# Engineering an antibody Fv against an OsmC family peroxiredoxin

The target is an OsmC family peroxiredoxin from an Acidobacteriota bacterium.

Target sequence: MDDEQGNSGAKPIELALLALGGCTGFDVITILRKMRQPVVGYDIELHAQQRSEPPRVFTHVTIKHKLSGRIKPEALEKAIHLSETRYCSVSAMIAKTAKIETTFEIIPETEAAGE

Starting Fv, with heavy (HC) and light (LC) chains each numbered sequentially: VH: QVQLQESGPGLVKPSETLSLTCTVSGGSISDSYIYWGWIRQPPGKGLEWIGSIYDSGSTYYNPSLKSRVTISVDTSKNQFSLKMNSMTAADTAVYYCARIERGRRGGLYLAFAIIFAYWGQGTLVTVSS VL: QSALTQPPSVSGAPGQRVAISCTGSSANLDGYRKAHWYQQLPRTAPKLLIYGADKRASGVPDRFSGSQSGTSASLVITGLQPEDEADYFCQSFDYDNDAYVFGTGTKVTVL

Backbone model:
């Protein structure tokens, strides 16, 4: 995860962005598995903009869920919905001060034969 | 560009089954991430989603109508259809078919952005004895 | 019954600004769930105007804009023109009822 400033290393605010990714990513994969969706791969990318003046809180956050496998888009959206409204405290906290835009893509699976 | 056209009877007797067909041109009914749906509008009133079909197989219905609605696809004719049983006067409405898309930002899909992107002209169905 | 409430009507003179509200609940509108807006000219099918709360569909003039804060969304028309006289509907997905829902509709009258 990286911010628009291009700085290396983990600033305290960047740990908040990582916490968001870990929190919602864990929720989503857990829920998809319970829904019997065959997830082959899952990456989550986060990007954030900050206020120019202190305190430099997040103002915009983009969450990109990148999944591979035979996953129904509706199942993914239910998993994201449950994370964002029920389970992810970090998302709920950040949403108070930032506009969050959630996107996804589902990449066709490339499962090995006989799996 | 995608175009949709409804066809079917304009008059249905009470208790009978409505059968409508939507013909899709300028695009494939088998496109990924696309839902094909039916919406109705009683005269002078608002819009009600009836149901939709995804990927030629998965169907989603308004729970208030689910018991009497069936949506199906004929991929060889590039068409999808609505059957609604047990019609009553309350079902008199303009019926629209629509191409339902996921909103996009760049090359990505927006979560929770299911939009009714293209609509047919609508066909008035009157339920009367 | 719609889970998205709109005023029944608004009016304005040519050139003026009108705003249409769409009020929902946390089940259908929040910081993540966005409103979409449709224009329905008399005796025609609805046409998409705004999606994702604030993104204009192709070909929609920039005098149409959208915004959303929490469970409340707004469509604004600036520089009102006679051809803007139409019904306007917001739309979202209702997670309590697992249904796509349209707002109650707002008639815009150009005076």
């Amino acid at each position: 995860m990286d911010d628009e400033q291009g700085n290396s290393g983990a600033k305290p605010i960047e740990l908040a962005l990582l916490a968001l990714g870990g929190c919602t990513g864990f929720d989503v994969i857990t829920i998809l598995r319970k829904m019997r969706q065959p997830v082959v791969g899952y990456d989550i990318e986060l990007h954030a903009q900050q206020r120019s003046e202190p305190p430099r809180v997040f103002t915009h956050v983009t969450i990109k869920h990148k999944l591979s496998g035979r996953i129904k888009p509706e199942a993914l959206e239910k998993a994201i919905h449950l994370s964002e409204t029920r389970y992810c405290s970090v998302s709920a906290m950040i949403a108070k001060t930032a506009k969050i835009e959630t996107t996804f893509e589902i990449i066709p699976e490339t499962e090995a034969a006989g799996e | 560009q995608v175009q949709l056209q409804e066809s079917g009877p304009g008059l249905v007797k009470p208790s009978e089954t409505l059968s409508l067909t939507c013909t899709v041109s300028g695009g494939s009914i088998s496109d990924s991430y696309i839902y094909w749906g039916w919406i109705r509008q009683p005269p002078g009133k608002g819009l009600e989603w009836i149901g939709s079909i995804y990927d030629s197989g998965s169907t989603y219905y308004n729970p208030s109508l689910k018991s009497r609605v069936t949506i199906s696809v004929d991929t060889s004719k590039n068409q999808f259809s609505l059957k609604m049983n047990s019609m009553t006067a309350a079902d008199t409405a303009v019926y629209y078919c629509a191409r339902i898309e996921r909103g996009r930002r760049g090359g990505l899909y927006l979560a929770f952005a299911i939009i009714f992107a293209y609509w047919g002209q609508g066909t008035l169905v009157t339920v009367s004895s | 019954q719609s889970a998205l409430t709109q005023p029944p009507s608004v009016s304005g003179a040519p050139g003026q600004r009108v705003a249409i509200s769409c009020t929902g609940s946390s089940a259908n509108l929040d910081g993540y769930r966005k409103a979409h807006w449709y224009q329905q000219l008399p005796r025609t099918a609805p046409k998409l105007l705004i999606y994702g709360a604030d993104k204009r569909a192709s070909g929609v003039p920039d005098r149409f804009s959208g915004s959303q804060s929490g469970t409340s969304a707004s469509l604004v028309i600036t520089g009102l023109q006679p051809e803007d006289e139409a019904d306007y509907f917001c739309q979202s997905f209702d997670y309590d009822n697992d249904a796509y829902v349209f707002g109650t509709g707002t008639k815009v009258t150009v005076l």

All structures and binding changes described here are computed predictions, and none has been checked by experiment.

## HC Y35R + HC R102V + HC Y109F

In the starting design, HC Tyr35 hydrogen-bonds to target Glu74. In CDR-H3, HC Arg102 forms a salt bridge with target Glu77 and rests on target Phe104, while HC Tyr109 contacts Phe104 and pairs with its backbone.

With all three replaced, predicted binding is weaker, and no reliable complex emerges. Valine cannot make the salt bridge, which is a plausible cost, but the three effects cannot be separated. The starting design remains the current lead.

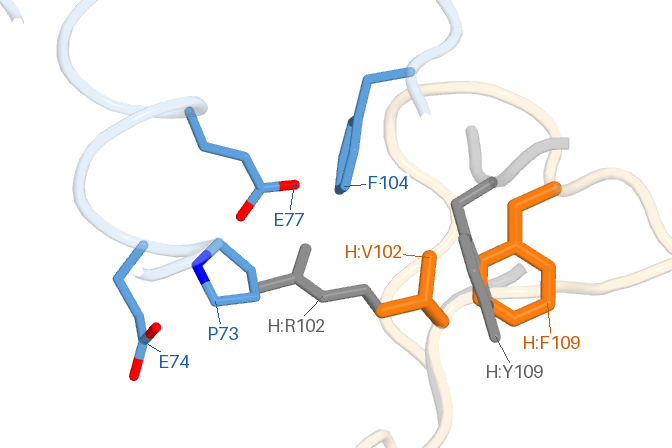
HC Y109F and HC R102V near target Glu77 and Phe104, overlaid on the earlier pose, with old side chains gray, new ones orange and target residues blue. The close-ups each come from a single predicted structure, whose polar contacts are dashed; the text goes by what most predictions agree on, which may be fewer bonds.

## HC Y60R + LC R33A

HC Tyr60 in CDR-H2 lies against target Glu74 and hydrogen-bonds to it. LC Arg33 in CDR-L1 packs and hydrogen-bonds with target His81 and makes a salt bridge to Glu84.

Predicted binding is essentially unchanged, so the current lead stays. HC Arg60 only grazes Glu74, and LC Ala33 makes no lasting contact. Nearby, LC Tyr32 picks up target Thr85 but loses a hydrogen bond to the Ser91 backbone, and HC Tyr54 leaves target Pro73. Both original side chains appear dispensable in this setting.

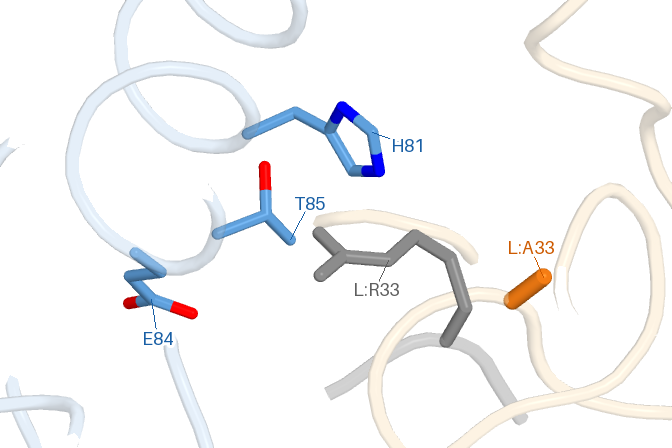
LC R33A beside target His81, Glu84 and Thr85.

## HC R105G

HC Arg105 in CDR-H3 lies against Glu101 on a target strand and forms a salt bridge with it.

Glycine here makes predicted binding much weaker and leaves the docking uncertain. Because this is a single change, the loss belongs to position 105. Removing the charge pair probably matters, and glycine may also loosen the loop that pairs with the strand.

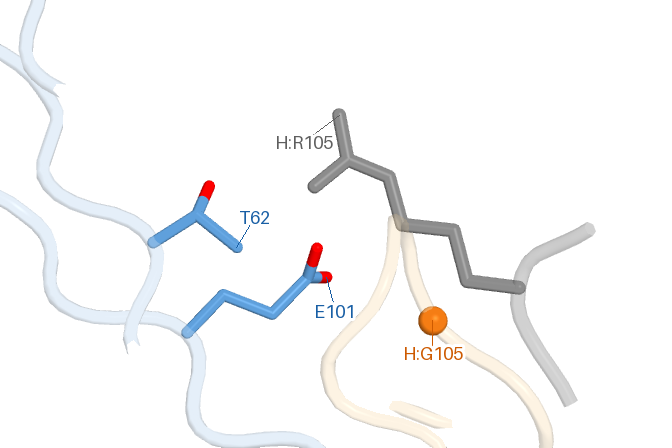
HC R105G, superimposed on the earlier pose, with target Thr62 and Glu101.

## HC Y54F + LC D98S

HC Tyr54 in CDR-H2 rests on target Pro73, and LC Asp98 in CDR-L3 pairs with target Lys78. Both target residues belong to a helix.

This variant has weaker predicted binding and no dependable pose, and it is set aside. Phenylalanine keeps the ring whereas serine gives up the charge, so the salt bridge is the likelier loss, although neither change is tested alone.

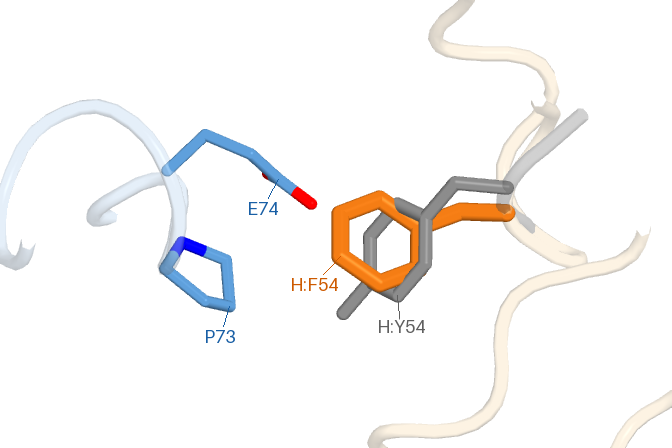
HC Y54F next to target Pro73 and Glu74.

## HC L108W

HC Leu108 in CDR-H3 sits across two target strands, touching Lys64, Thr103 and Glu105.

Predicted binding is stronger with tryptophan, and this variant becomes the current lead. HC Trp108 keeps all of those neighbors and also reaches target Lys66 and Phe104. The broad indole ring probably covers more of the sheet, where the long hydrocarbon stems of the lysines offer a packing surface despite their charged tips.

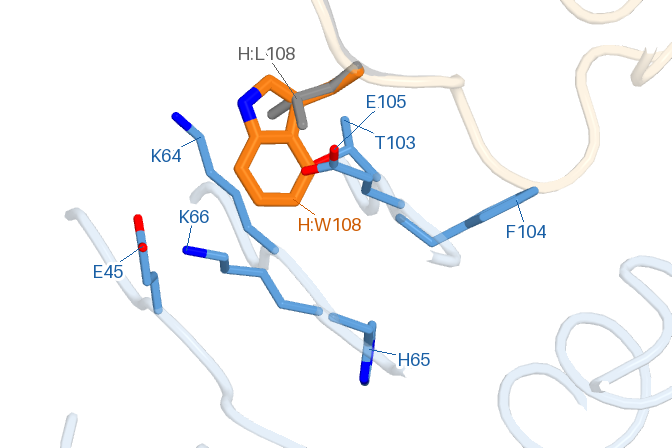
HC L108W over target Lys64, Lys66, Thr103, Phe104 and Glu105.

## HC Y33R + HC F112L

HC Tyr33 in CDR-H1 touches target Pro73. HC Phe112 in CDR-H3 nestles against target Glu77, Ile80 and His81, and its backbone hydrogen-bonds to Glu77.

The pair gives far weaker predicted binding, with no trustworthy placement on the target. Two aromatic rings that meet the helix disappear together, and either loss could be responsible.

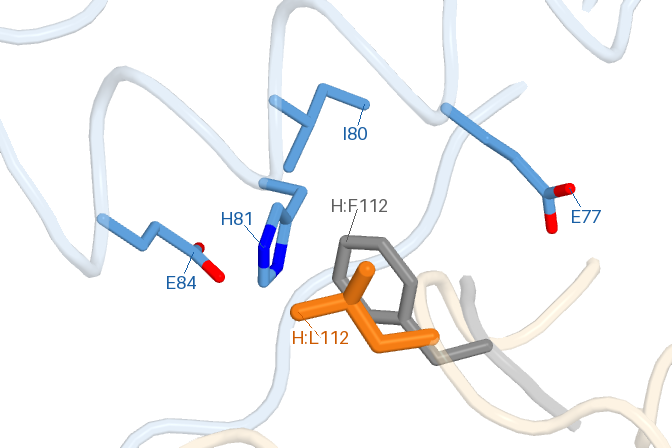
HC F112L beside target Glu77, Ile80, His81 and Glu84.

## HC F112I + LC Y32M

HC Phe112, on the same helical patch, now changes together with LC Tyr32. This CDR-L1 tyrosine contacts target Glu84, Ala95 and Ile100 and hydrogen-bonds to Ser91, including its backbone.

Again predicted binding is much weaker and the pose is unresolved. Methionine lacks the tyrosine hydroxyl, and branched isoleucine is a poor copy of a flat ring. A preference for an aromatic residue at HC 112 would fit both this variant and the previous one, but each carries a second change.

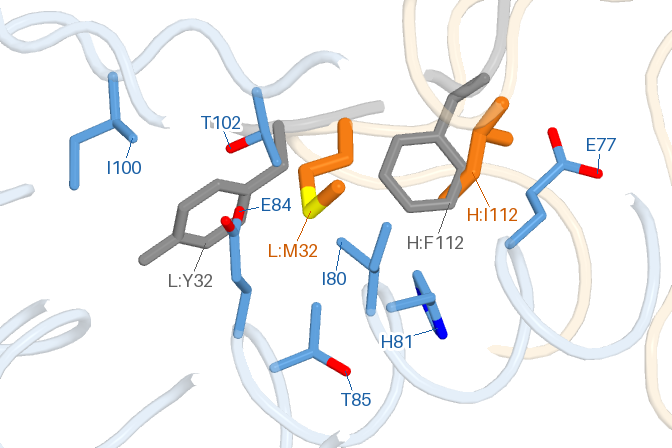
LC Y32M and HC F112I near target Ile80, His81, Glu84 and Ile100.

## HC Y35R + HC F112Y + LC Y95F

All three positions face the target helix. HC Tyr35 packs and hydrogen-bonds with Glu74, HC Phe112 covers Glu77, Ile80 and His81, and LC Tyr95 in CDR-L3 leans on His81.

Together the changes give stronger predicted binding, and all three enter the current lead. HC Arg35 forms a salt bridge with Glu77. HC Tyr112 stays on His81 and hydrogen-bonds to Glu84, while LC Phe95 keeps its His81 contact. HC Arg102 gains packing against Glu77 and HC Ala111 against Ile80, but LC Arg33 loses its polar bonds to His81 and Glu84.

A positive charge and a hydroxyl both plausibly suit this acidic helix, though no one change can be credited. HC Y35R also appears in the first variant, so its presence there does not make it harmful in itself.

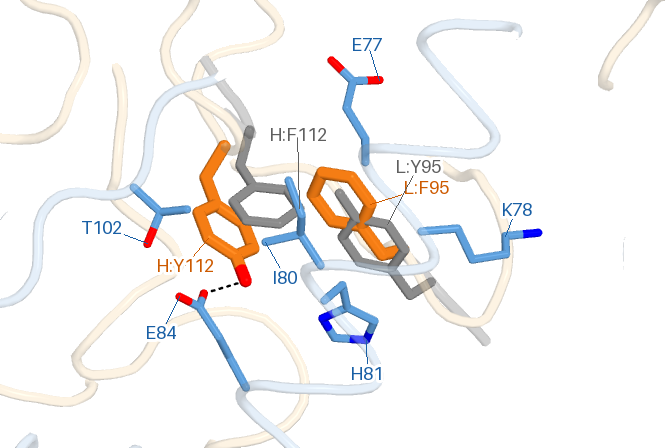
HC F112Y and LC Y95F around target Glu77, His81 and Glu84.

## LC R33L

In the current lead, LC Arg33 only packs against target His81.

Leucine nevertheless makes predicted binding far weaker, and no convincing complex forms. The old contact does not explain this, especially as alanine is tolerated in an earlier variant. A branched hydrophobic group may fit this polar spot poorly, or the position may matter more after the intervening changes.

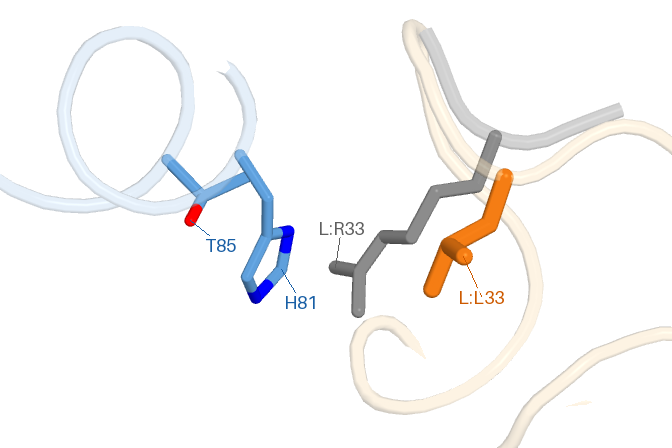
LC R33L, placed on the earlier pose, with target His81 and Thr85.

## HC Y109H + LC R33W

HC Tyr109 meets target Phe104 through both packing and a backbone hydrogen bond, and LC Arg33 still rests on target His81.

Much weaker predicted binding follows, without a well-defined pose. Histidine is smaller and more polar than tyrosine and may pack less well. Tryptophan may repeat the difficulty of leucine at LC 33, which could account for the result by itself.

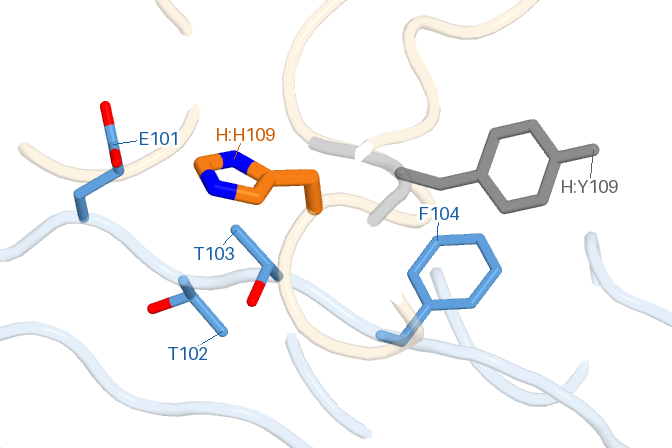
HC Y109H, overlaid on the earlier pose, along target Glu101 to Phe104.

## HC S32R + LC L29P

Neither HC Ser32 in CDR-H1 nor LC Leu29 in CDR-L1 makes a stable contact with the target.

Predicted binding is stronger, and the current lead takes on both changes. The new residues make no lasting contact either, but their neighbors shift. LC Asp30 and LC Arg33 now touch target Thr85, and the arginine regains its salt bridge to Glu84. In exchange, HC Tyr33 loses its hydrogen bond to the target Ile106 backbone, HC Ala111 leaves Ile80, and LC Tyr32 leaves Glu84. The benefit seems indirect: proline may reshape CDR-L1, although its effect is not isolated.

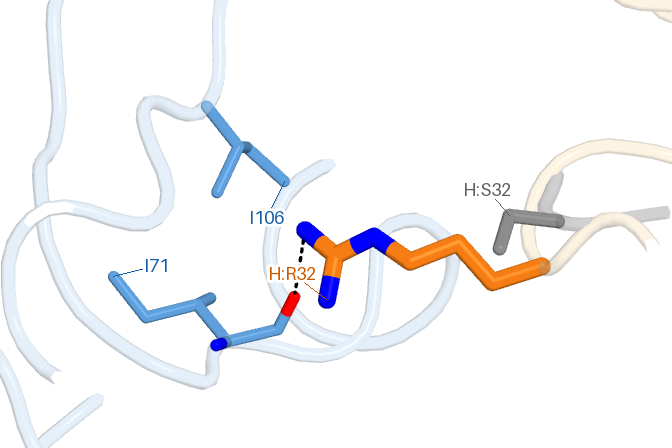
HC S32R with target Ile71 and Ile106.

## HC R102Y + HC Y112L

HC Arg102 touches target Pro73 and Phe104 and forms a salt bridge with Glu77. HC Tyr112 lies on His81 and Glu84, hydrogen-bonding to Glu84 and, through its backbone, to Glu77.

The double change leaves predicted binding far weaker. HC Tyr102 retains the packing but offers Glu77 a neutral hydrogen bond in place of a charge pair. HC Leu112 settles against target Glu77, Ile80, Thr102 and Phe104, abandoning His81 and Glu84. The added hydrophobic contact apparently cannot replace the lost polar interactions.

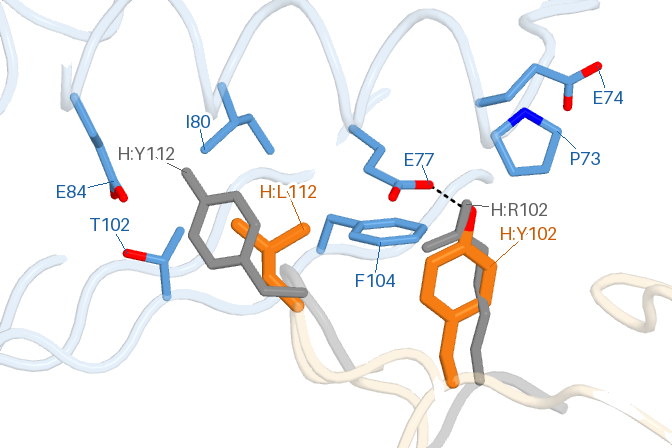
HC Y112L and HC R102Y among target Pro73, Glu77, Ile80, Glu84 and Phe104.

## HC A113M + LC F95L

HC Ala113 in CDR-H3 just brushes target Glu77. LC Phe95 contacts Glu77 and His81, and its backbone hydrogen-bonds to target Lys78.

Here predicted binding is much weaker, although LC Leu95 keeps the same partners. HC Met113 finds no stable contact. HC Arg32 and HC Tyr33 gain hydrogen bonds to the target Ile106 backbone, while the salt bridge between LC Lys55 and target Glu101 is among the losses. These shifts do not clearly explain so large a drop; methionine may crowd CDR-H3, or leucine may cover His81 less well.

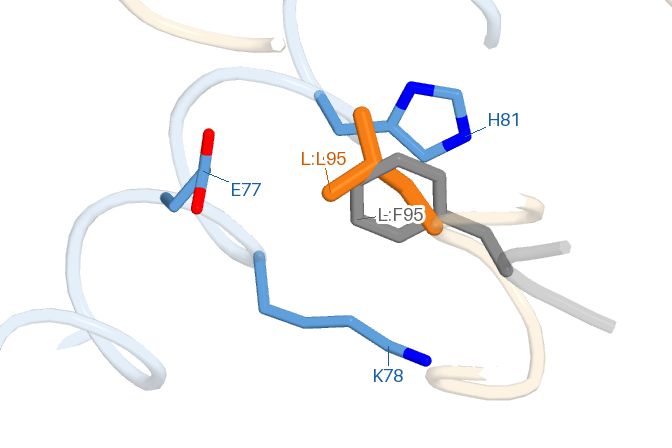
LC F95L against target Glu77, Lys78 and His81.

## HC R32Y + HC W108R + HC Y112G

HC Arg32 has no regular target partner. HC Trp108 spans the target sheet around Lys64, Lys66 and Phe104, and HC Tyr112 engages His81 and Glu84.

Predicted binding is weaker, and the current lead is retained. HC Tyr32 reaches target Pro73, but HC Gly112 keeps only the backbone bond to Glu77. HC Arg108 hydrogen-bonds to target Thr103, yet loses Lys66 and Phe104 and brings its positive charge close to Lys64. LC Arg33 also loses His81 and Glu84, where LC Tyr32 now packs. Charge repulsion and the missing rings probably outweigh the gains.

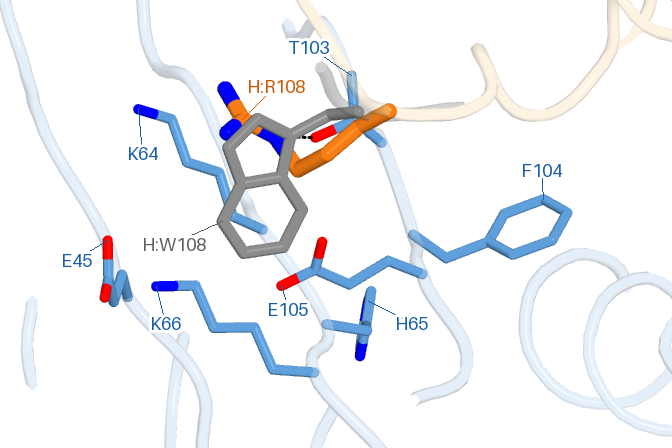
HC W108R near target Lys64, Lys66, Thr103 and Glu105.

## The final design and what the target favors

The best design carries HC S32R + HC Y35R + HC L108W + HC F112Y + LC L29P + LC Y95F. Its predicted binding is much stronger than that of the starting design, and its interface is modelled with confidence.

Final sequences: VH: QVQLQESGPGLVKPSETLSLTCTVSGGSISDRYIRWGWIRQPPGKGLEWIGSIYDSGSTYYNPSLKSRVTISVDTSKNQFSLKMNSMTAADTAVYYCARIERGRRGGWYLAYAIIFAYWGQGTLVTVSS VL: QSALTQPPSVSGAPGQRVAISCTGSSANPDGYRKAHWYQQLPRTAPKLLIYGADKRASGVPDRFSGSQSGTSASLVITGLQPEDEADYFCQSFDFDNDAYVFGTGTKVTVL

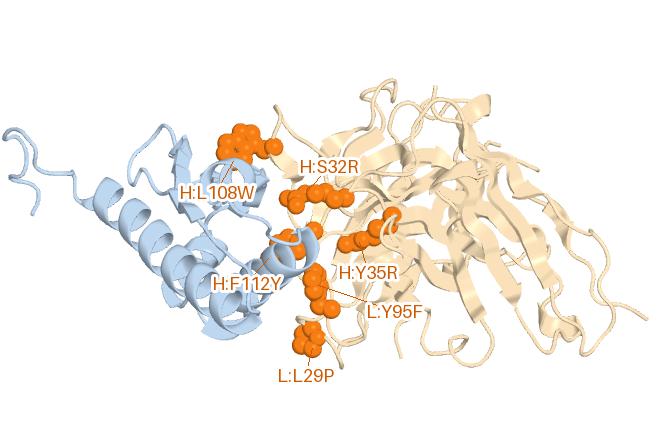
The final complex, with the target pale blue, the binder pale orange and side chains that differ from the start as orange spheres.

The predictions favor a binder that grips a strand and a helix together. On the strand, HC Tyr109 and HC Ala111 pair with the backbone of target Phe104 and Thr102. Single changes give the firmest guidance here: a broad aromatic side chain at HC 108, and arginine at HC 105 facing target Glu101.

On the helix, the predictions favor rings at HC 112 and LC 95 against target His81, with a tyrosine hydroxyl at HC 112 reaching Glu84. They also favor arginine at HC 102 for target Glu77 and at LC 33 near Glu84. These preferences rest mostly on combined changes, as does the gain from HC Arg32 and LC Pro29, which lie outside the contact surface.

The predictions argue against glycine at HC 105 and bulky hydrophobic residues at LC 33. More tentatively, they disfavor a nonaromatic residue at HC 112 and a positive charge beside target Lys64.